The target is a hemerythrin domain-containing protein from the Rhizobiaceae. Its binding site lies on a helical surface, where phenylalanines and a cysteine sit among many acidic residues and a few arginines.

Target sequence: MAQKGNLSGRPEQETITPLSRAEKDFPKLDWLRRAHTEQLALCRELEEIADSLPSNVNRQKCIYAAKALGPVIRGAHHYEETVLFPWIEHRTGQRARSETLERLRFEHFEDECFAEELTDALLKVGSGNPVNMEAVGYMLRGFFEATRRHIAFESDCLLEELENEQTH

The starting design is a helical minibinder of 81 residues: MTAIERFAALVEEAERTPDRESKRLVLISAFEAGVQFMEQHRAAEAAGDEGEEELAQADRDKQEVFGLLRRLKVLFEQVYQ

Computed backbone of the complex, before any changes:
Amino acid sequence: MAQKGNLSGRPEQETITPLSRAEKDFPKLDWLRRAHTEQLALCRELEEIADSLPSNVNRQKCIYAAKALGPVIRGAHHYEETVLFPWIEHRTGQRARSETLERLRFEHFEDECFAEELTDALLKVGSGNPVNMEAVGYMLRGFFEATRRHIAFESDCLLEELENEQTH
Amino acid sequence: MTAIERFAALVEEAERTPDRESKRLVLISAFEAGVQFMEQHRAAEAAGDEGEEELAQADRDKQEVFGLLRRLKVLFEQVYQ
Repeated sequence: MAQKGNLSGRPEQETITPLSRAEKDFPKLDWLRRAHTEQLALCRELEEIADSLPSNVNRQKCIYAAKALGPVIRGAHHYEETVLFPWIEHRTGQRARSETLERLRFEHFEDECFAEELTDALLKVGSGNPVNMEAVGYMLRGFFEATRRHIAFESDCLLEELENEQTH
Repeated sequence: MTAIERFAALVEEAERTPDRESKRLVLISAFEAGVQFMEQHRAAEAAGDEGEEELAQADRDKQEVFGLLRRLKVLFEQVYQ
């Protein structure tokens, strides 16, 4: 996610607060586990919606899920790409790990795009607009399955390294 | 060349590039083009551009993007492990 530079240097252009030293030093393993827990909770909500289609859908739940998708997914990816991945690249220097992080960045992009499309679909369901409920169900299941796979792969690749840091 | 045409062209180039390292570099470029397209698309939606034809074009663009993302995923799986 790129940020546009500001030639004026106005204070509101600097409202994005850099991470403090305490935040940068917060245990990365704990941060990642919390991010994964939040994403998995979202996946459970999406699965409940998918199971409720077409006849038992809770429209308000669809609206709440749609509003949560972007912030939850992009928030987790932002920390990973700005704190966690640079830390790992600095530590390891190995080409194979660099390529693993390239794959994880692509999965972030893919999942963010999917989240945007799913958000649009869930808003249609929530507002009572005509929509193909079977297609929405496929989108929901595709998204939470992909997210669960991404989290599992990310854990396999990164938690072991993070745990090794804590034991040494 | 439009952003989506550039994205598509890079995906096609990656598909026809046989050398793994060369293919990886083209894939990174395709990925960056895809990111740029989505950032521009998101900014346009935020601006509230709401004509009927503009909305229909946005839908066609999103469907083409899904197709390109699926192809890009296949390429990434070929190159990365």

Every structure and binding outcome here comes from computation, with no experimental measurement behind it.

The binder's second and third helices lie across target Phe106, Phe109 and Cys113, reaching Glu99 and Glu102 at one end of the site and Glu116, Glu117 and Asp120 at the other. Each mutant is built from, and compared with, the working design, meaning the best one so far.

The first mutant changes binder Arg24, Gly34 and Leu72 all to Tyr, and its predicted binding is far worse than that of the starting design. On helix 2, Arg24 forms salt bridges with target Glu99 and Glu102, and Gly34 grazes target Phe109. Leu72, on helix 3, has no consistent partner. The mutant cannot be placed reliably on the target, and no single change can take the blame. The starting design stays.

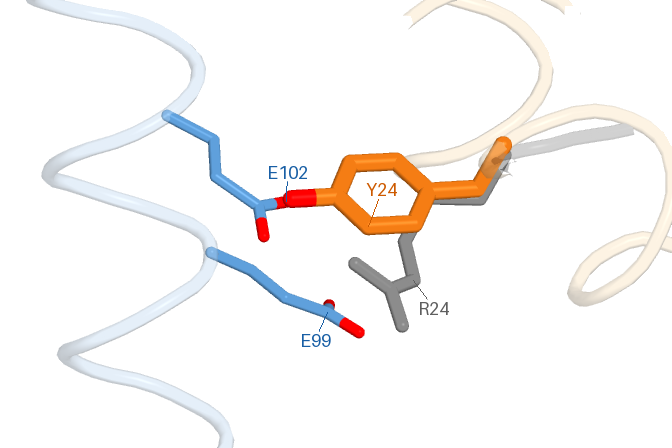
Arg24 to Tyr, laid onto the earlier design's pose, with the old side chain in gray, the new one in orange and target Glu99 and Glu102 in blue. Dashes in these pictures mark polar contacts in a single prediction; the description keeps to bonds found in a majority of the models.

With Arg24 to His introduced, predicted affinity falls sharply. Histidine makes a hydrogen bond to target Glu102, but the salt bridges and the packing against Glu99 disappear, and the binder shifts. A short, mostly neutral ring is probably a poor substitute for a long, positive side chain between glutamates. Arg24 is kept.

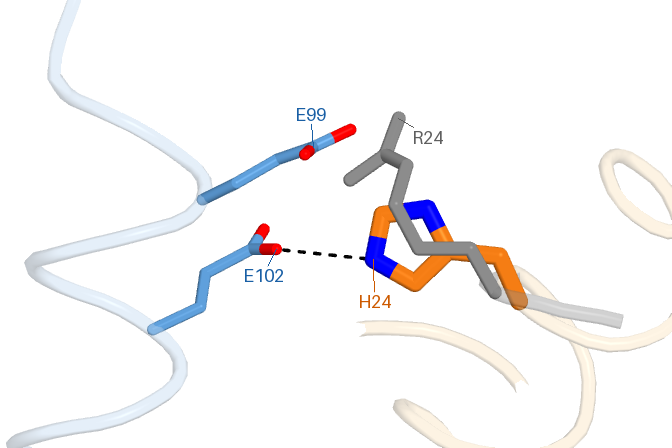
Arg24 to His, beside target Glu99 and Glu102.

Under Leu69 to Trp, on helix 3, modelled affinity goes down. Leucine rests against target Phe109 and Cys113. Tryptophan keeps Phe109 and reaches Phe106 and Glu110, but gives up Cys113. The smaller leucine seems to fit this spot better, and it remains.

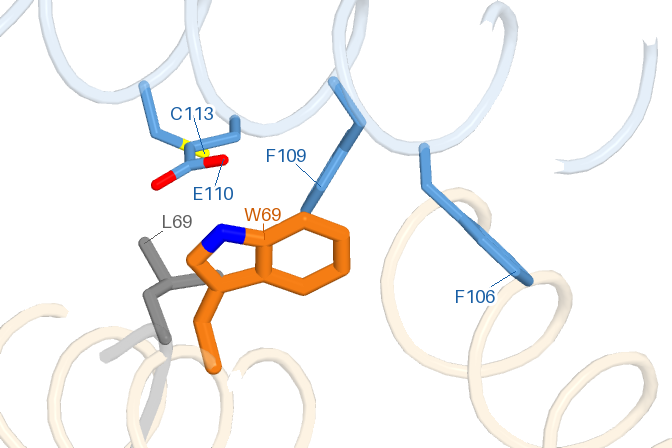
Leu69 to Trp, with target Phe106, Phe109, Glu110 and Cys113.

Predicted binding after Glu39 to Ile, on helix 2, is on par with that of the working design. Neither side chain makes lasting contact with the target, which likely explains why trading a charge for a hydrocarbon matters so little. The change is not carried forward.

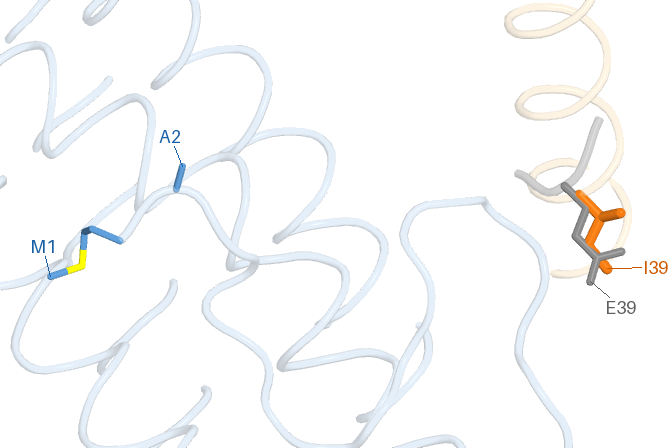
Glu39 to Ile, with target Met1 and Ala2.

With Arg24 to Leu in place, computed affinity drops steeply, and no dependable bound arrangement emerges. Leucine offers a hydrocarbon surface but cannot pair with target Glu99 and Glu102. Together with the histidine mutant, this suggests that the position needs arginine's charge and reach. The working design is unchanged.

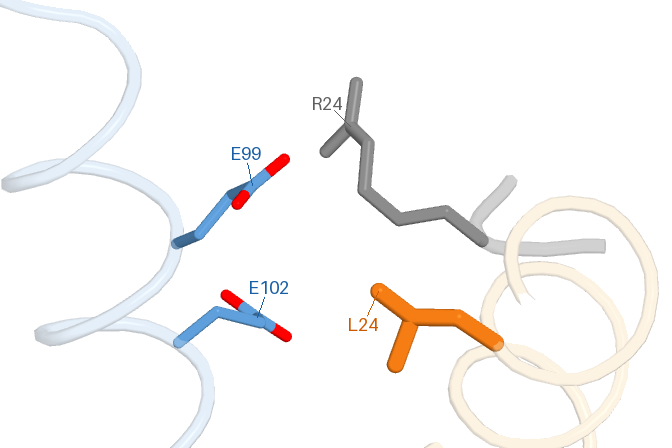
Arg24 to Leu, beside target Glu99 and Glu102.

Under Leu72 to Phe, predicted affinity goes up by a large margin. Where leucine has no regular contact, phenylalanine extends from helix 3 to lie against target Phe106. The larger, flat side chain plausibly fills a gap and buries more of the target's ring. This mutant becomes the working design.

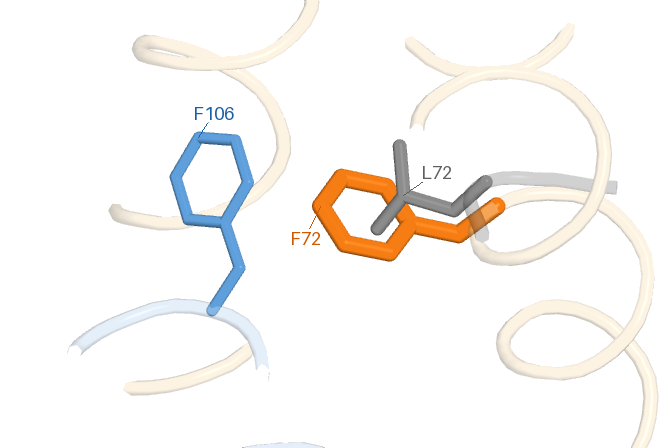
Leu72 to Phe, with target Phe106.

Binding after Tyr80 to His, near the end of helix 3, is predicted to be worse than that of the working design. Tyrosine spreads over target Glu99, Glu102, Arg103 and Phe106, and hydrogen-bonds to Glu102. Histidine retains that bond but loses Glu99 and Arg103, while binder Arg24 and Ile28 pick up packing against Glu102. The bond alone is apparently no replacement for the broader ring, and Tyr80 stays.

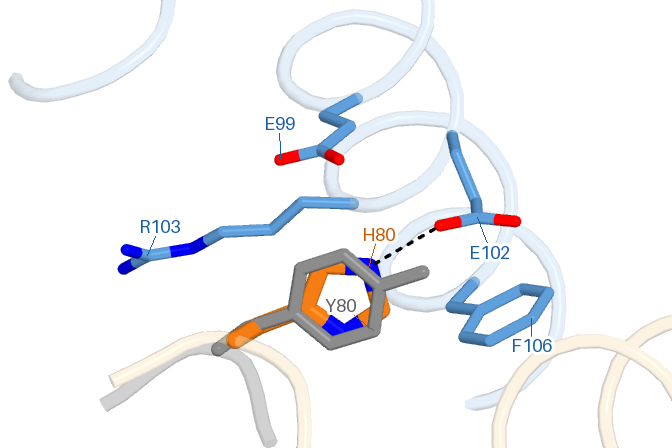
Tyr80 to His, among target Glu99, Glu102, Arg103 and Phe106.

With Gly34 to Asp introduced, expected affinity falls a long way. Glycine only brushes target Phe109, and the mutant has no trustworthy placement from which to read new contacts. One likely problem is that aspartate pushes bulk and charge into a tight, nonpolar space. Crowding would also fit the earlier mutant carrying Tyr34. Glycine is retained.

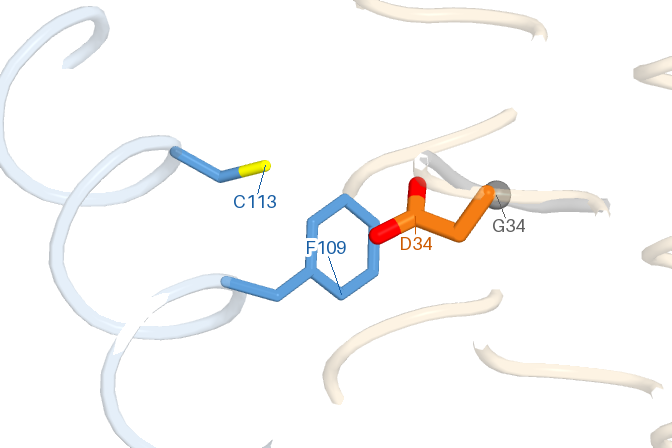
Gly34 to Asp, laid onto the earlier design's pose, with target Phe109 and Cys113.

Under Phe31 to Ile, on helix 2, computed affinity goes down. Phenylalanine meets target Arg105, Phe106 and Phe109, whereas isoleucine misses Arg105. Binder Phe7 and Ile28 gain contacts, but Arg24 loses its salt bridge to target Glu99, and binder Met38 and Phe66 come off Cys113. A ring here may help seat the whole interface. The change is set aside.

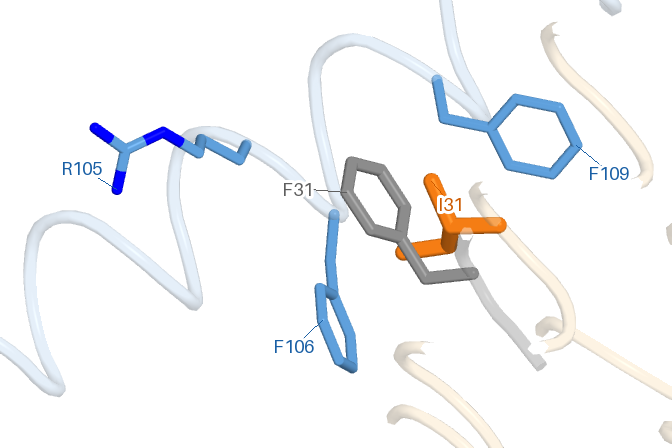
Phe31 to Ile, with target Arg105, Phe106 and Phe109.

Modelled binding after Leu27 to Phe, also on helix 2, is far worse than that of the working design. Either side chain touches target Phe106, but in the mutant binder Phe72 no longer does, and Arg20 loses its salt bridge to target Glu99. The added ring may compete with Phe72 for room. Leu27 stays.

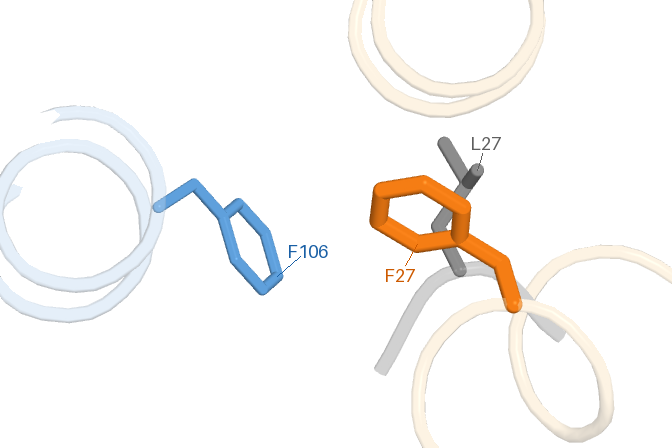
Leu27 to Phe, with target Phe106.

With Arg20 to Asn, Arg42 to Gln and Tyr80 to Lys introduced together, predicted affinity falls heavily. The arginines, both on helix 2, pair with target Glu99 and Glu116 respectively, while Tyr80 covers the surface around Glu102. With all of them replaced, the binder finds no convincing position on the target. The share of each change is unknown, and none is kept.

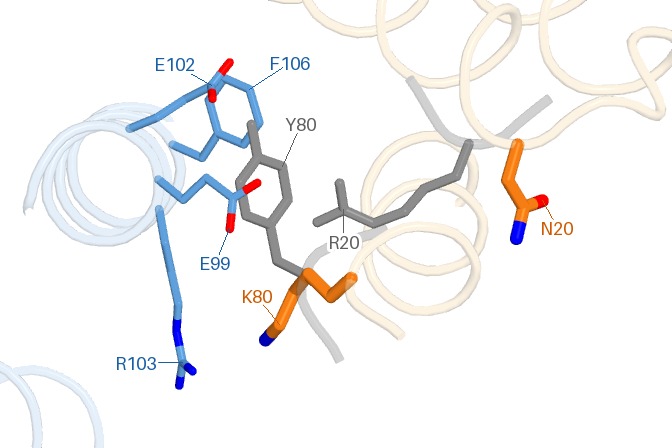
Tyr80 to Lys and Arg20 to Asn, with target Glu99, Glu102, Arg103 and Phe106.

Under Arg42 to Met, expected affinity goes down. Arginine forms a salt bridge with target Glu116, although it also sits near the like charge of target Arg74. Methionine only skims both. In this design the attraction seems to outweigh the repulsion, and Arg42 remains.

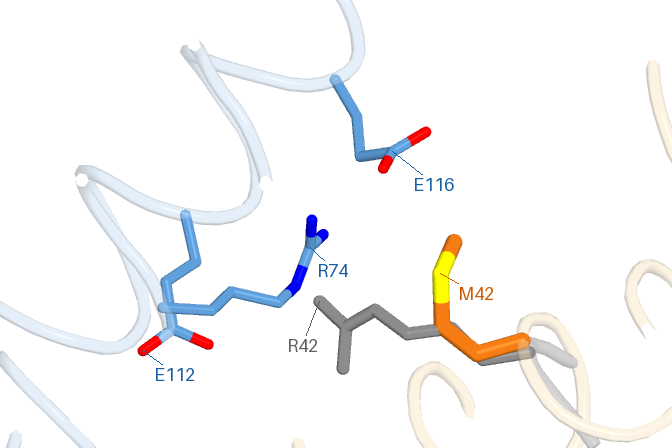
Arg42 to Met, with target Arg74, Glu112 and Glu116.

Binding after Arg20 to Asp is predicted to be about level with that of the working design. The salt bridge to target Glu99 goes, and aspartate finds no stable partner. Meanwhile, target Arg95 pairs with binder Glu21 and comes near the like-charged Arg24. The new pairing may compensate, or the old one may simply contribute little. The working design keeps Arg20.

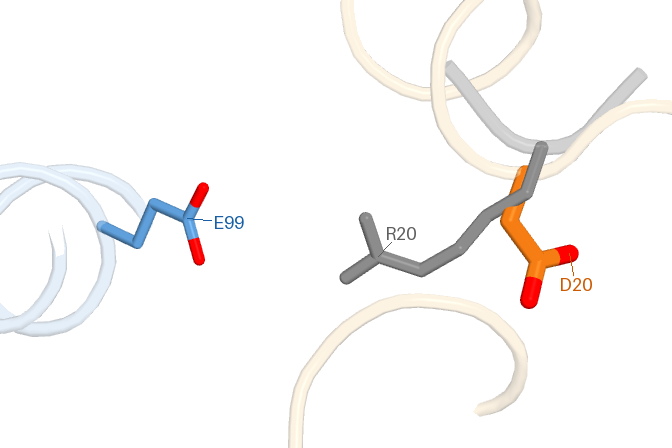
Arg20 to Asp, with target Glu99.

With Phe31 to Tyr, Phe76 to Ser and Tyr80 to Phe introduced, computed affinity rises. Tyr31 keeps the contacts with target Arg105, Phe106 and Phe109, and Phe80 covers the same residues as tyrosine without the hydrogen bond. On helix 3, Phe76 leans on target Phe106 and Glu107, whereas serine hardly reaches Phe106 and Glu110. Elsewhere, binder Phe7 on helix 1 now meets target Phe109, and Ile28 meets target Glu102 and Phe106. The helices may settle more snugly, but no one change can be credited. All three enter the working design.

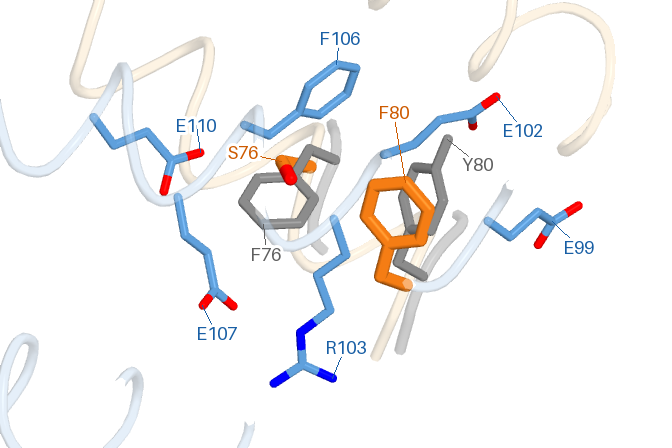
Tyr80 to Phe and Phe76 to Ser, with target Glu99, Glu102, Arg103, Phe106, Glu107 and Glu110.

Under Phe7 to Leu, Tyr31 to Glu and Phe72 to Leu, predicted affinity goes down. Leu7 loses target Phe109, Glu31 loses Arg105, and Leu72 keeps Phe106 but lets go of Phe109 and Glu110. Binder Arg24 also parts from target Glu99. New contacts, including binder Arg70 against target Phe114 and a hydrogen bond from Ser76 to target Glu110, do not make up the difference. Removing rings and placing a charge against phenylalanines are plausible costs, though they cannot be separated here. These changes are dropped.

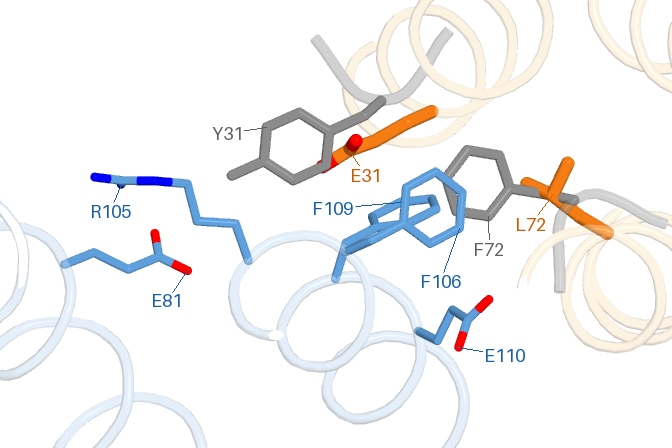
Tyr31 to Glu and Phe72 to Leu, with target Glu81, Arg105, Phe106, Phe109 and Glu110.

The best design of the series carries Phe31 to Tyr, Leu72 to Phe, Phe76 to Ser and Tyr80 to Phe. Its interface is modelled with confidence, and its predicted binding is far better than that of the start.

Final sequence: MTAIERFAALVEEAERTPDRESKRLVLISAYEAGVQFMEQHRAAEAAGDEGEEELAQADRDKQEVFGLLRRFKVLSEQVFQ

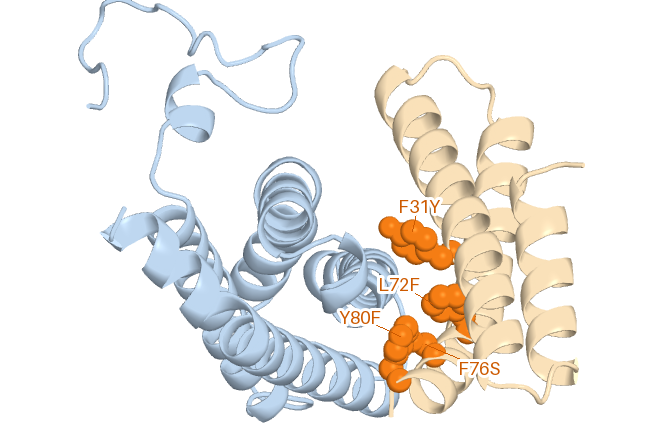
The whole final complex, with the target in pale blue, the binder in pale orange and the side chains that differ from the start as orange spheres.

For this target, the predictions favor a binder that covers Phe106 and Phe109 with well-placed aromatic rings. The clearest case is phenylalanine at binder position 72, supported by phenylalanine or tyrosine at 31 and 80. Around those rings, they favor modest size: leucine at 27 and 69, and glycine at 34. Serine is acceptable at 76, at least alongside Tyr31 and Phe80.

At the acidic edges, the predictions strongly favor arginine at binder position 24, paired with target Glu99 and Glu102. Arginine also does better than methionine at 42, although in the final model it is binder Lys62 that pairs with target Glu116, as well as Asp120. Binder positions 20 and 39 look more forgiving. The changes to avoid are removing the charge at 24, putting large rings at 27 or 69, placing aspartate at 34, and trading the rings at 31 and 80 for smaller side chains.